Mutating a minibinder against an archaeal Mov34/MPN/PAD-1 family protein

The binder covers a surface of this archaeal Mov34/MPN/PAD-1 family protein that combines a hydrophobic stretch, the end of a helix with the loop that follows it, and the N-terminus. Nonpolar side chains lie there among backbone groups available for hydrogen bonding.

Target sequence: MPVQKVVFQSDVVDSLLSYSRMAYPNEGILILRGKSKKGVAEVNSVMVPPAAVHGGTFSSFNWFMLPIDMSYLGVAHSHPSGNNTPSDQDLLHSTGRLMVIMGYPYATERDLGVYDHNGKRLPFEVKRG

Starting binder, a helical protein of 82 residues: MSFEDLGFSPKRAARLERVLERARERRAREGPPPTPEEVEAAVEFLERLRALSDEEFDELIDNMGRQRERQVLIAYDYLAAQ

Backbone model:
């Protein structure tokens, strides 16, 4: 079933925002991990990619070299420009069930854009607990 | 050659054929040819798809990103040329 809604654990959101701030002015890239069932993707952790590229872009990440892991829900990356919507290049490099974009200033969950693999914006909520 | 020849059920093969069509439409926009390592990874990806349960296969196909669809094309083209 295509993903229709995303639920983040609150510590995941904190990690996405803080990692983006740490990487600024470069793009931060994180793998989103969790479970997906009946169109709901629950993101419960993040992981630094094995081949992370500092100073590069999301398009330089080589998803081909990652094996299949059903817990890998997608990729998050940051936009220093503040735009939290995917570019055409972001869509060409889409690799999982969802794409998360953190836009500068990386201050709150309002700075997150959440999208499916086709670039359709998805509703999301943050779960404490 | 067909995905059935590669060991996929008729239902899975039909779904993979649509993936192949989309990947072919995008081919000119996807940059340089794959490296030998990328070809190997694509073949492994296709083999892993064959081994998935029906639930896992449907979940992955319903949510397949463009790079994974490109892997299907790469693997198919390689195996067809053998």
């Amino acid at each position: 079933m295509p993903v229709q809604k995303v639920v983040f654990q609150s510590d995941v959101v904190d990690s996405l925002l803080s990692y983006s701030r740490m990487a600024y002015p470069n793009e931060g890239i994180l793998i989103l991990r969790g479970k997906s069932k009946k169109g709901v993707a629950e993101v419960n952790s993040v992981m630094v990619p094995p081949a992370a590229v500092h100073g590069g872009t999301f398009s330089s990440f080589n998803w081909f070299m990652l094996p299949i892991d059903m817990s890998y829900l997608g990729v998050a990356h940051s936009h220093p420009s503040g735009n939290n919507t995917p570019s055409d290049q972001d869509l060409l490099h889409s690799t999982g069930r969802l794409m998360v974009i953190m836009g500068y200033p990386y201050a709150t969950e309002r700075d997150l854009g959440v999208y499916d693999h086709n670039g359709k914006r998805l509703p999301f909520e943050v779960k404490r607990g | 050659m067909s995905f059935e020849d590669l060991g996929f059920s008729p239902k899975r093969a039909a779904r993979l054929e649509r993936v192949l069509e989309r990947a072919r439409e995008r081919r000119a926009r996807e940059g340089p040819p794959p490296t030998p390592e990328e070809v190997e990874a694509a073949v492994e990806f296709l083999e892993r798809l064959r081994a998935l349960s029906d639930e896992e296969f449907d979940e992955l196909i319903d949510n397949m990103g463009r790079q994974r669809e490109r892997q299907v094309l790469i693997a198919y083209d390689y195996l067809a040329a053998q």

At the start, binder helix 2 lies against target Phe64 and Ile68. Helix 3 reaches the target's N-terminus, Ser36, Ile68, Met70 and Arg97, while helix 4 meets target Phe64, Leu66 and the segment from Leu91 to Thr95. All structures, and every verdict on whether binding rises, falls or holds, come from computation rather than experiment.

1. R70Y, in binder helix 4, is predicted to be beneficial. Both arginine and tyrosine rest against target Phe64, but an aromatic ring probably suits that nonpolar partner better than a flexible, charged chain. Elsewhere, binder Glu59 gains contact with target Met70, while helix 4 loses packing against target Leu91 and Thr95. This variant becomes the best design so far.

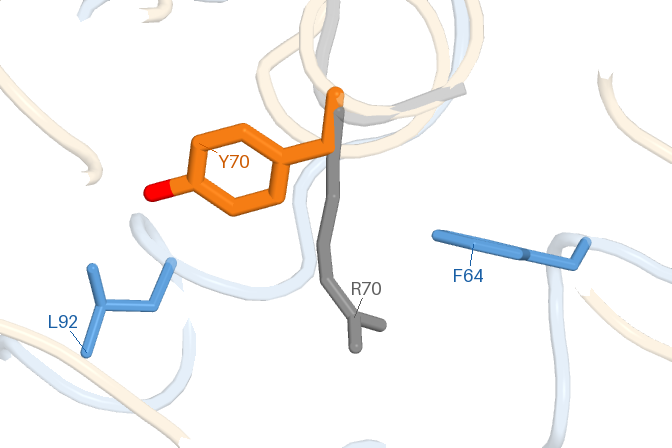
R70Y beside target Phe64 and Leu92, with the old side chain in gray, the new one in orange and target residues in blue. Throughout, dashed lines are the polar contacts of just the one model drawn; the discussion ignores those that don't recur across predictions.

2. With R66N in helix 4, computed binding goes down. Asparagine preserves the backbone hydrogen bonding to target Ser94 and adds a bond to the backbone of target Leu91, but gives up arginine's contact with target Leu92. The long aliphatic stem of arginine may be worth more here than the added polar contact. The binder keeps Arg66.

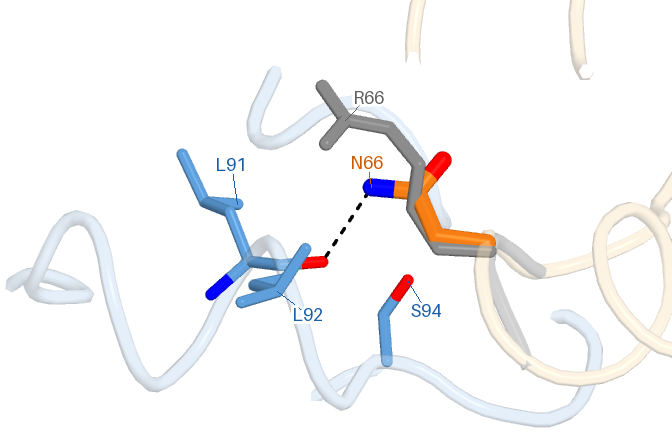
R66N with target Leu91, Leu92 and Ser94.

3. E30F, in helix 1, makes the modelled interaction stronger. Glutamate only grazes target Leu92, whereas phenylalanine settles against it, plausibly shielding the leucine from water. Binder Arg29 now meets that leucine too, and binder Glu38 and Ala42 reach target Met65 and Phe64, respectively. E30F is carried forward with R70Y.

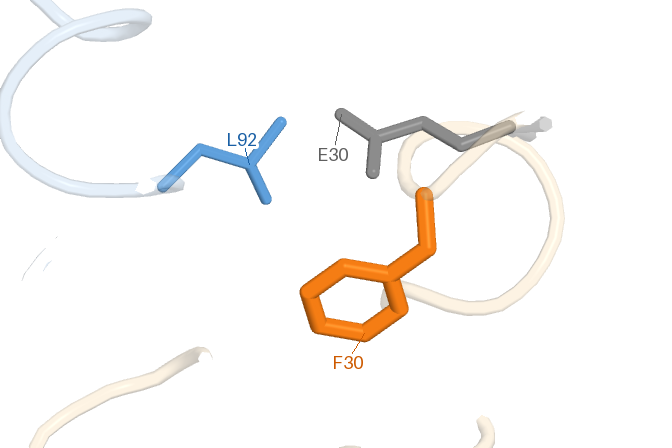
E30F beside target Leu92, with the old binder superimposed on the new pose.

4. The helix 4 variant Q71M is predicted to bind more weakly. Glutamine both touches target Phe64 and hydrogen-bonds to its backbone, while methionine keeps only the packing. Several other contacts shift, but the missing bond is the likeliest cause: even a hydrophobic residue has a backbone that can use a polar partner. The mutation is dropped.

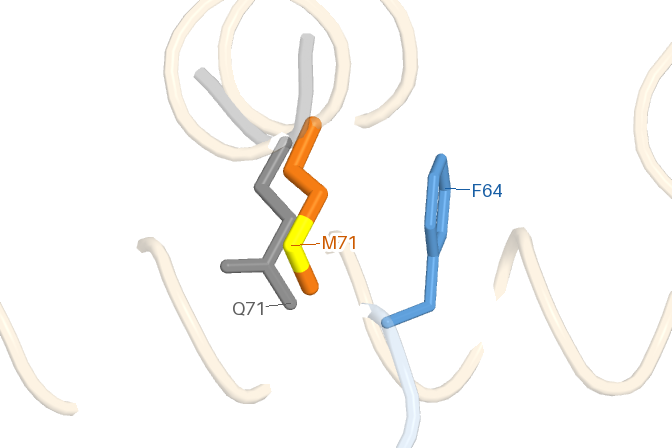
Q71M next to target Phe64.

5. For E38M in helix 2 together with N63D in helix 3, predicted affinity is lower. Binder Met38 stays on target Phe64 but lacks glutamate's hydrogen bond to Asn62 and contact with Met65. Binder Asp63 gains a salt bridge to target Arg97 and touches His117, yet loses the bond to the backbone of Met1, perhaps because aspartate lacks asparagine's amide donor. Either mutation could be responsible, and neither is kept.

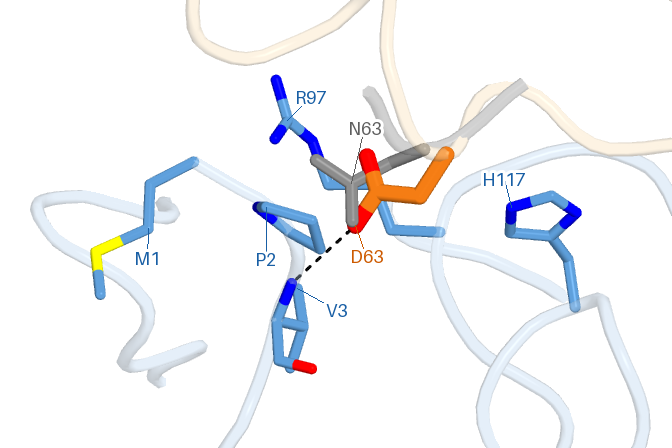
N63D among target Met1, Pro2, Val3, Arg97 and His117.

6. Combining F45Y in helix 2 with D62V in helix 3 is predicted to be deleterious. Tyrosine lies against target Ile68 as phenylalanine does. Valine still touches target Met1 and Pro2, and its backbone bonds to target His117, but aspartate's hydrogen bond to the Met1 backbone is gone. That loss or the new hydroxyl near a nonpolar patch might account for the result. Both mutations are discarded.

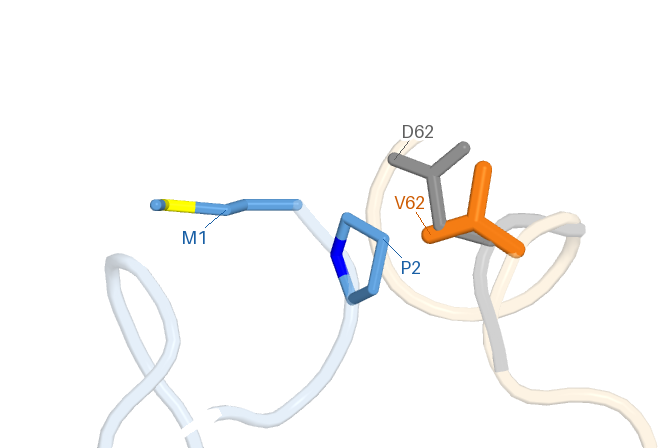
D62V with target Met1 and Pro2.

7. R48Q, in helix 2, is predicted to be neutral. Glutamine maintains the packing against target Ile68 and adds a hydrogen bond to its backbone, while other contacts come and go. A new bond need not bring a net gain, since it replaces bonds to water. The binder retains Arg48.

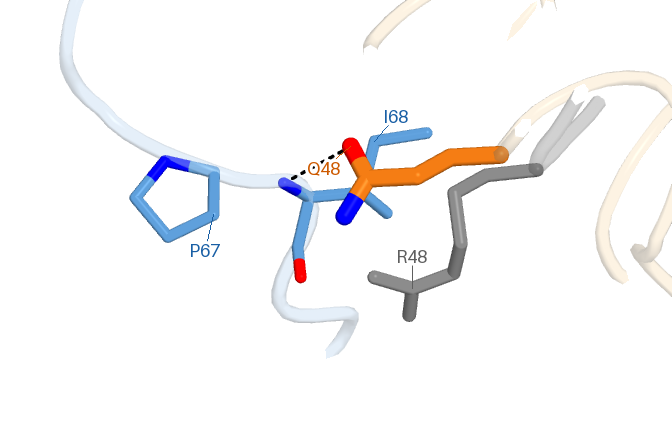
R48Q beside target Pro67 and Ile68.

8. After E37L, also in helix 2, computed binding is about the same. Both side chains merely brush target Met65, so leucine apparently sits too far out to bury much surface. The best design so far is unchanged.

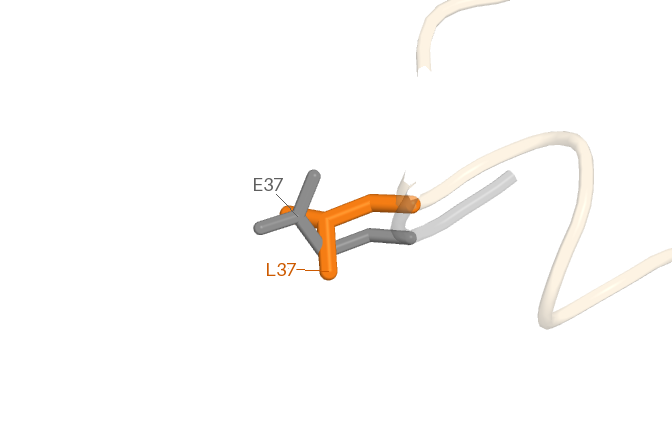
E37L, with no target residue near enough to be drawn.

9. With E59W in helix 3, the modelled interaction gets much weaker. Glutamate hydrogen-bonds to target Ser36 and forms a salt bridge with target Arg97. Tryptophan trades these for packing against target Met70 and Arg97, and binder Asn63 loses its contact with target Pro2. Bulk seems a poor substitute for the charge pair, and the mutation is rejected.

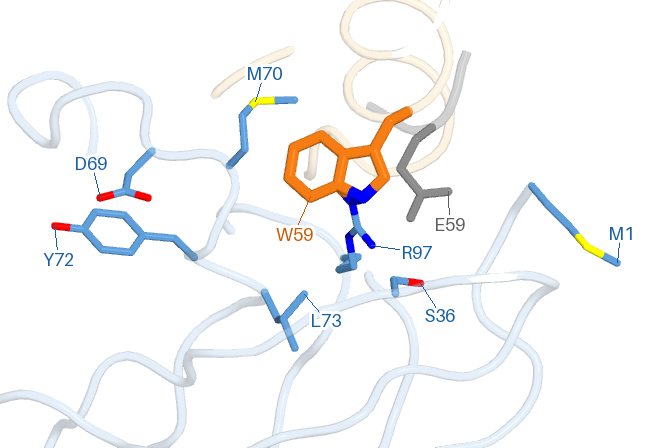
E59W amid target residues including Ser36, Met70 and Arg97.

10. R18K, in helix 1, leaves predicted affinity essentially unchanged. Neither residue makes lasting contact with the target and both are positively charged, which fits the lack of effect. The binder stays with Arg18.

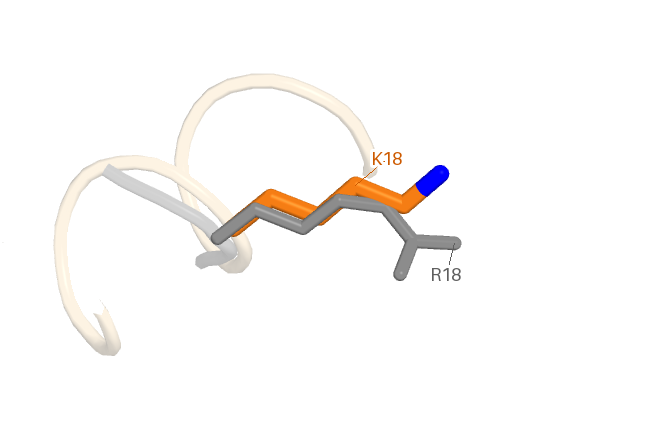
R18K, with no target residue within drawing range.

11. The variant carrying E59K in helix 3 and R68I in helix 4 is predicted to bind far more weakly. It cannot be placed reliably on the target, so its contacts are unknown. Beforehand, binder Glu59 pairs with target Arg97, and binder Arg68 hydrogen-bonds to the backbone of target Leu66 and Pro67. Lysine could repel the target's arginine, and an isoleucine side chain cannot form hydrogen bonds, so either or both may contribute. Neither goes forward.

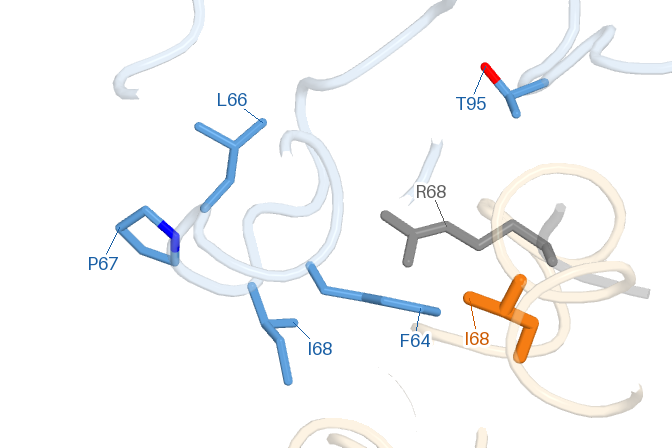
R68I with target Phe64, Leu66, Pro67, Ile68 and Thr95.

12. With M64S, in the loop between helices 3 and 4, computed binding goes down sharply. Methionine scarcely reaches target His117, and serine gains a backbone-to-backbone bond with target Gly96, so the local contacts do not explain the drop. Helix 2 loses some packing against target Phe64 and Met65, which suggests that methionine may support the binder's own shape. It stays in place.

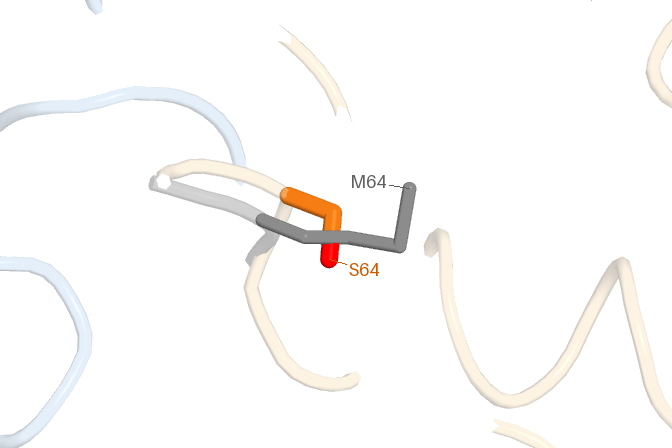
M64S, with no target residue close enough to appear.

13. R29G in helix 1 plus Q71I in helix 4 is predicted to be strongly deleterious. Glycine all but abandons target Leu92 and tends to destabilize helices. Isoleucine touches target Phe64 without bonding to its backbone, as methionine does in variant 4. Binder Glu38 also loses its bond to target Asn62. The share due to each mutation is unknown, and both are set aside.

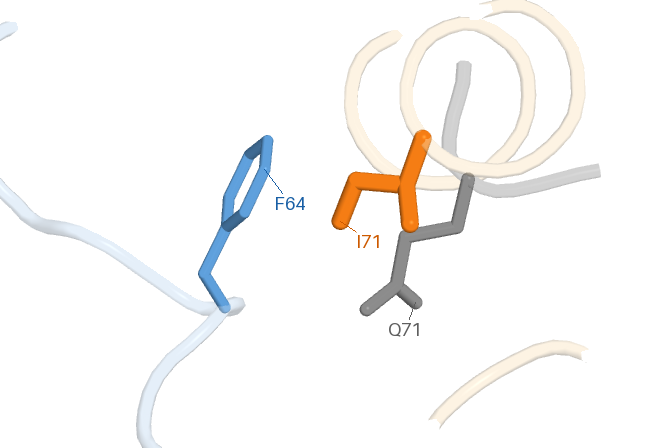
Q71I next to target Phe64.

14. When D62W in helix 3 accompanies R66Y in helix 4, predicted affinity is much lower. Tyrosine retains arginine's contacts, adds packing against target His117 and hydrogen-bonds to target Asn118. Tryptophan covers target Met1 and Pro2 but, like valine in variant 6, forfeits the bond to the Met1 backbone. That loss, or the strain of fitting two large rings, may outweigh the added contacts. The pair is not adopted.

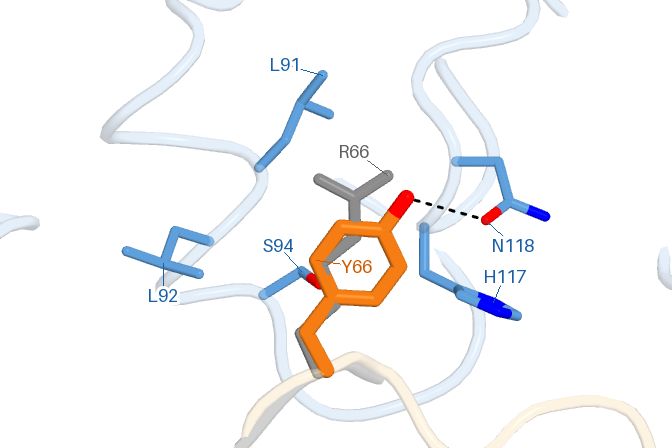
R66Y among target Leu91, Leu92, Ser94, His117 and Asn118.

15. The variant carrying E59D in helix 3 and Q67L in helix 4 is predicted to bind more tightly. Aspartate lets go of target Ser36 but preserves the salt bridge to target Arg97. Leucine, like glutamine, touches target His93 and Thr95, and it also reaches target Trp63 and Phe64 while its backbone bonds to target Leu92 and Ser94. Burial against the aromatic rings is a plausible source of the gain, though neither mutation is tested alone. Both join the best design so far.

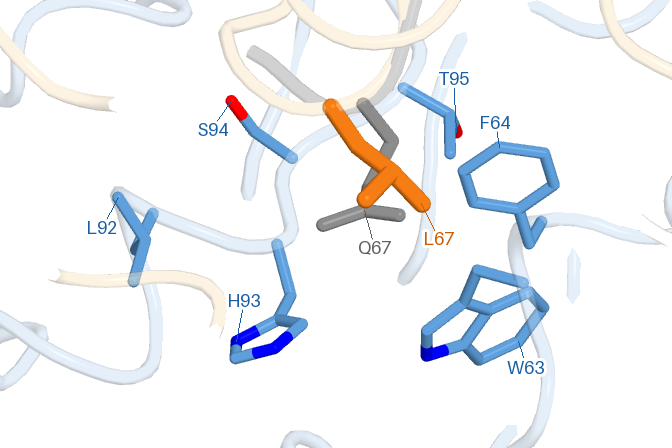
Q67L with target Trp63, Phe64 and Leu92 through Thr95.

16. With L52F, in the loop between helices 2 and 3, the modelled interaction holds roughly steady. Leucine hardly meets target Ile68, whereas phenylalanine lies against it and target Met70. Binder Glu56 loses its own contact with that methionine, possibly offsetting the gain. The mutation is not retained.

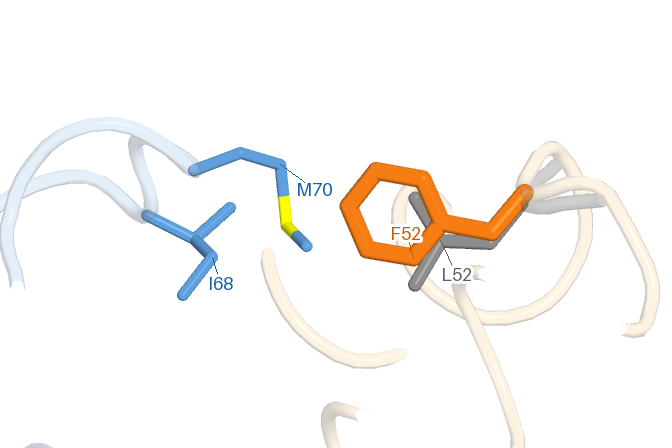
L52F beside target Ile68 and Met70.

The best design overall is variant 15, which carries E30F, E59D, Q67L and R70Y. It is predicted to bind much more tightly than the starting design, and its interface is modelled with confidence.

Final sequence: MSFEDLGFSPKRAARLERVLERARERRARFGPPPTPEEVEAAVEFLERLRALSDEEFDDLIDNMGRLREYQVLIAYDYLAAQ

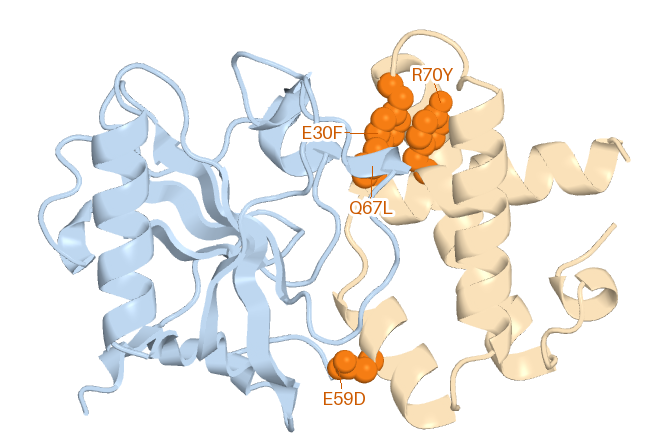
The final complex, with the target in pale blue, the binder in pale orange and the side chains that differ from the start as orange spheres.

Against this target, the predictions favor nonpolar side chains that reach well onto its hydrophobic residues. Binder Tyr70 meets target Phe64, and binder Phe30 covers target Leu92, each a predicted gain on its own. Binder Leu67, introduced together with Asp59, spans target Trp63 and Phe64. Binder Phe45, Arg48 and Leu60 cover target Ile68, where further contacts bring no computed benefit.

The predictions also favor preserving the polar anchors: an acid at binder position 59 facing target Arg97, and glutamine at position 71 bonding to the backbone of target Phe64. Arginine at binder position 66 and methionine at 64 are preferred to the shorter polar residues tried. Less certainly, because the evidence comes from paired mutations, the models favor binder Asp62 and Asn63 at the target's N-terminus and binder Arg68 along the backbone of target Leu66 and Pro67. The main change to avoid is exchanging a salt bridge or a hydrogen bond to the target's backbone for bulk alone.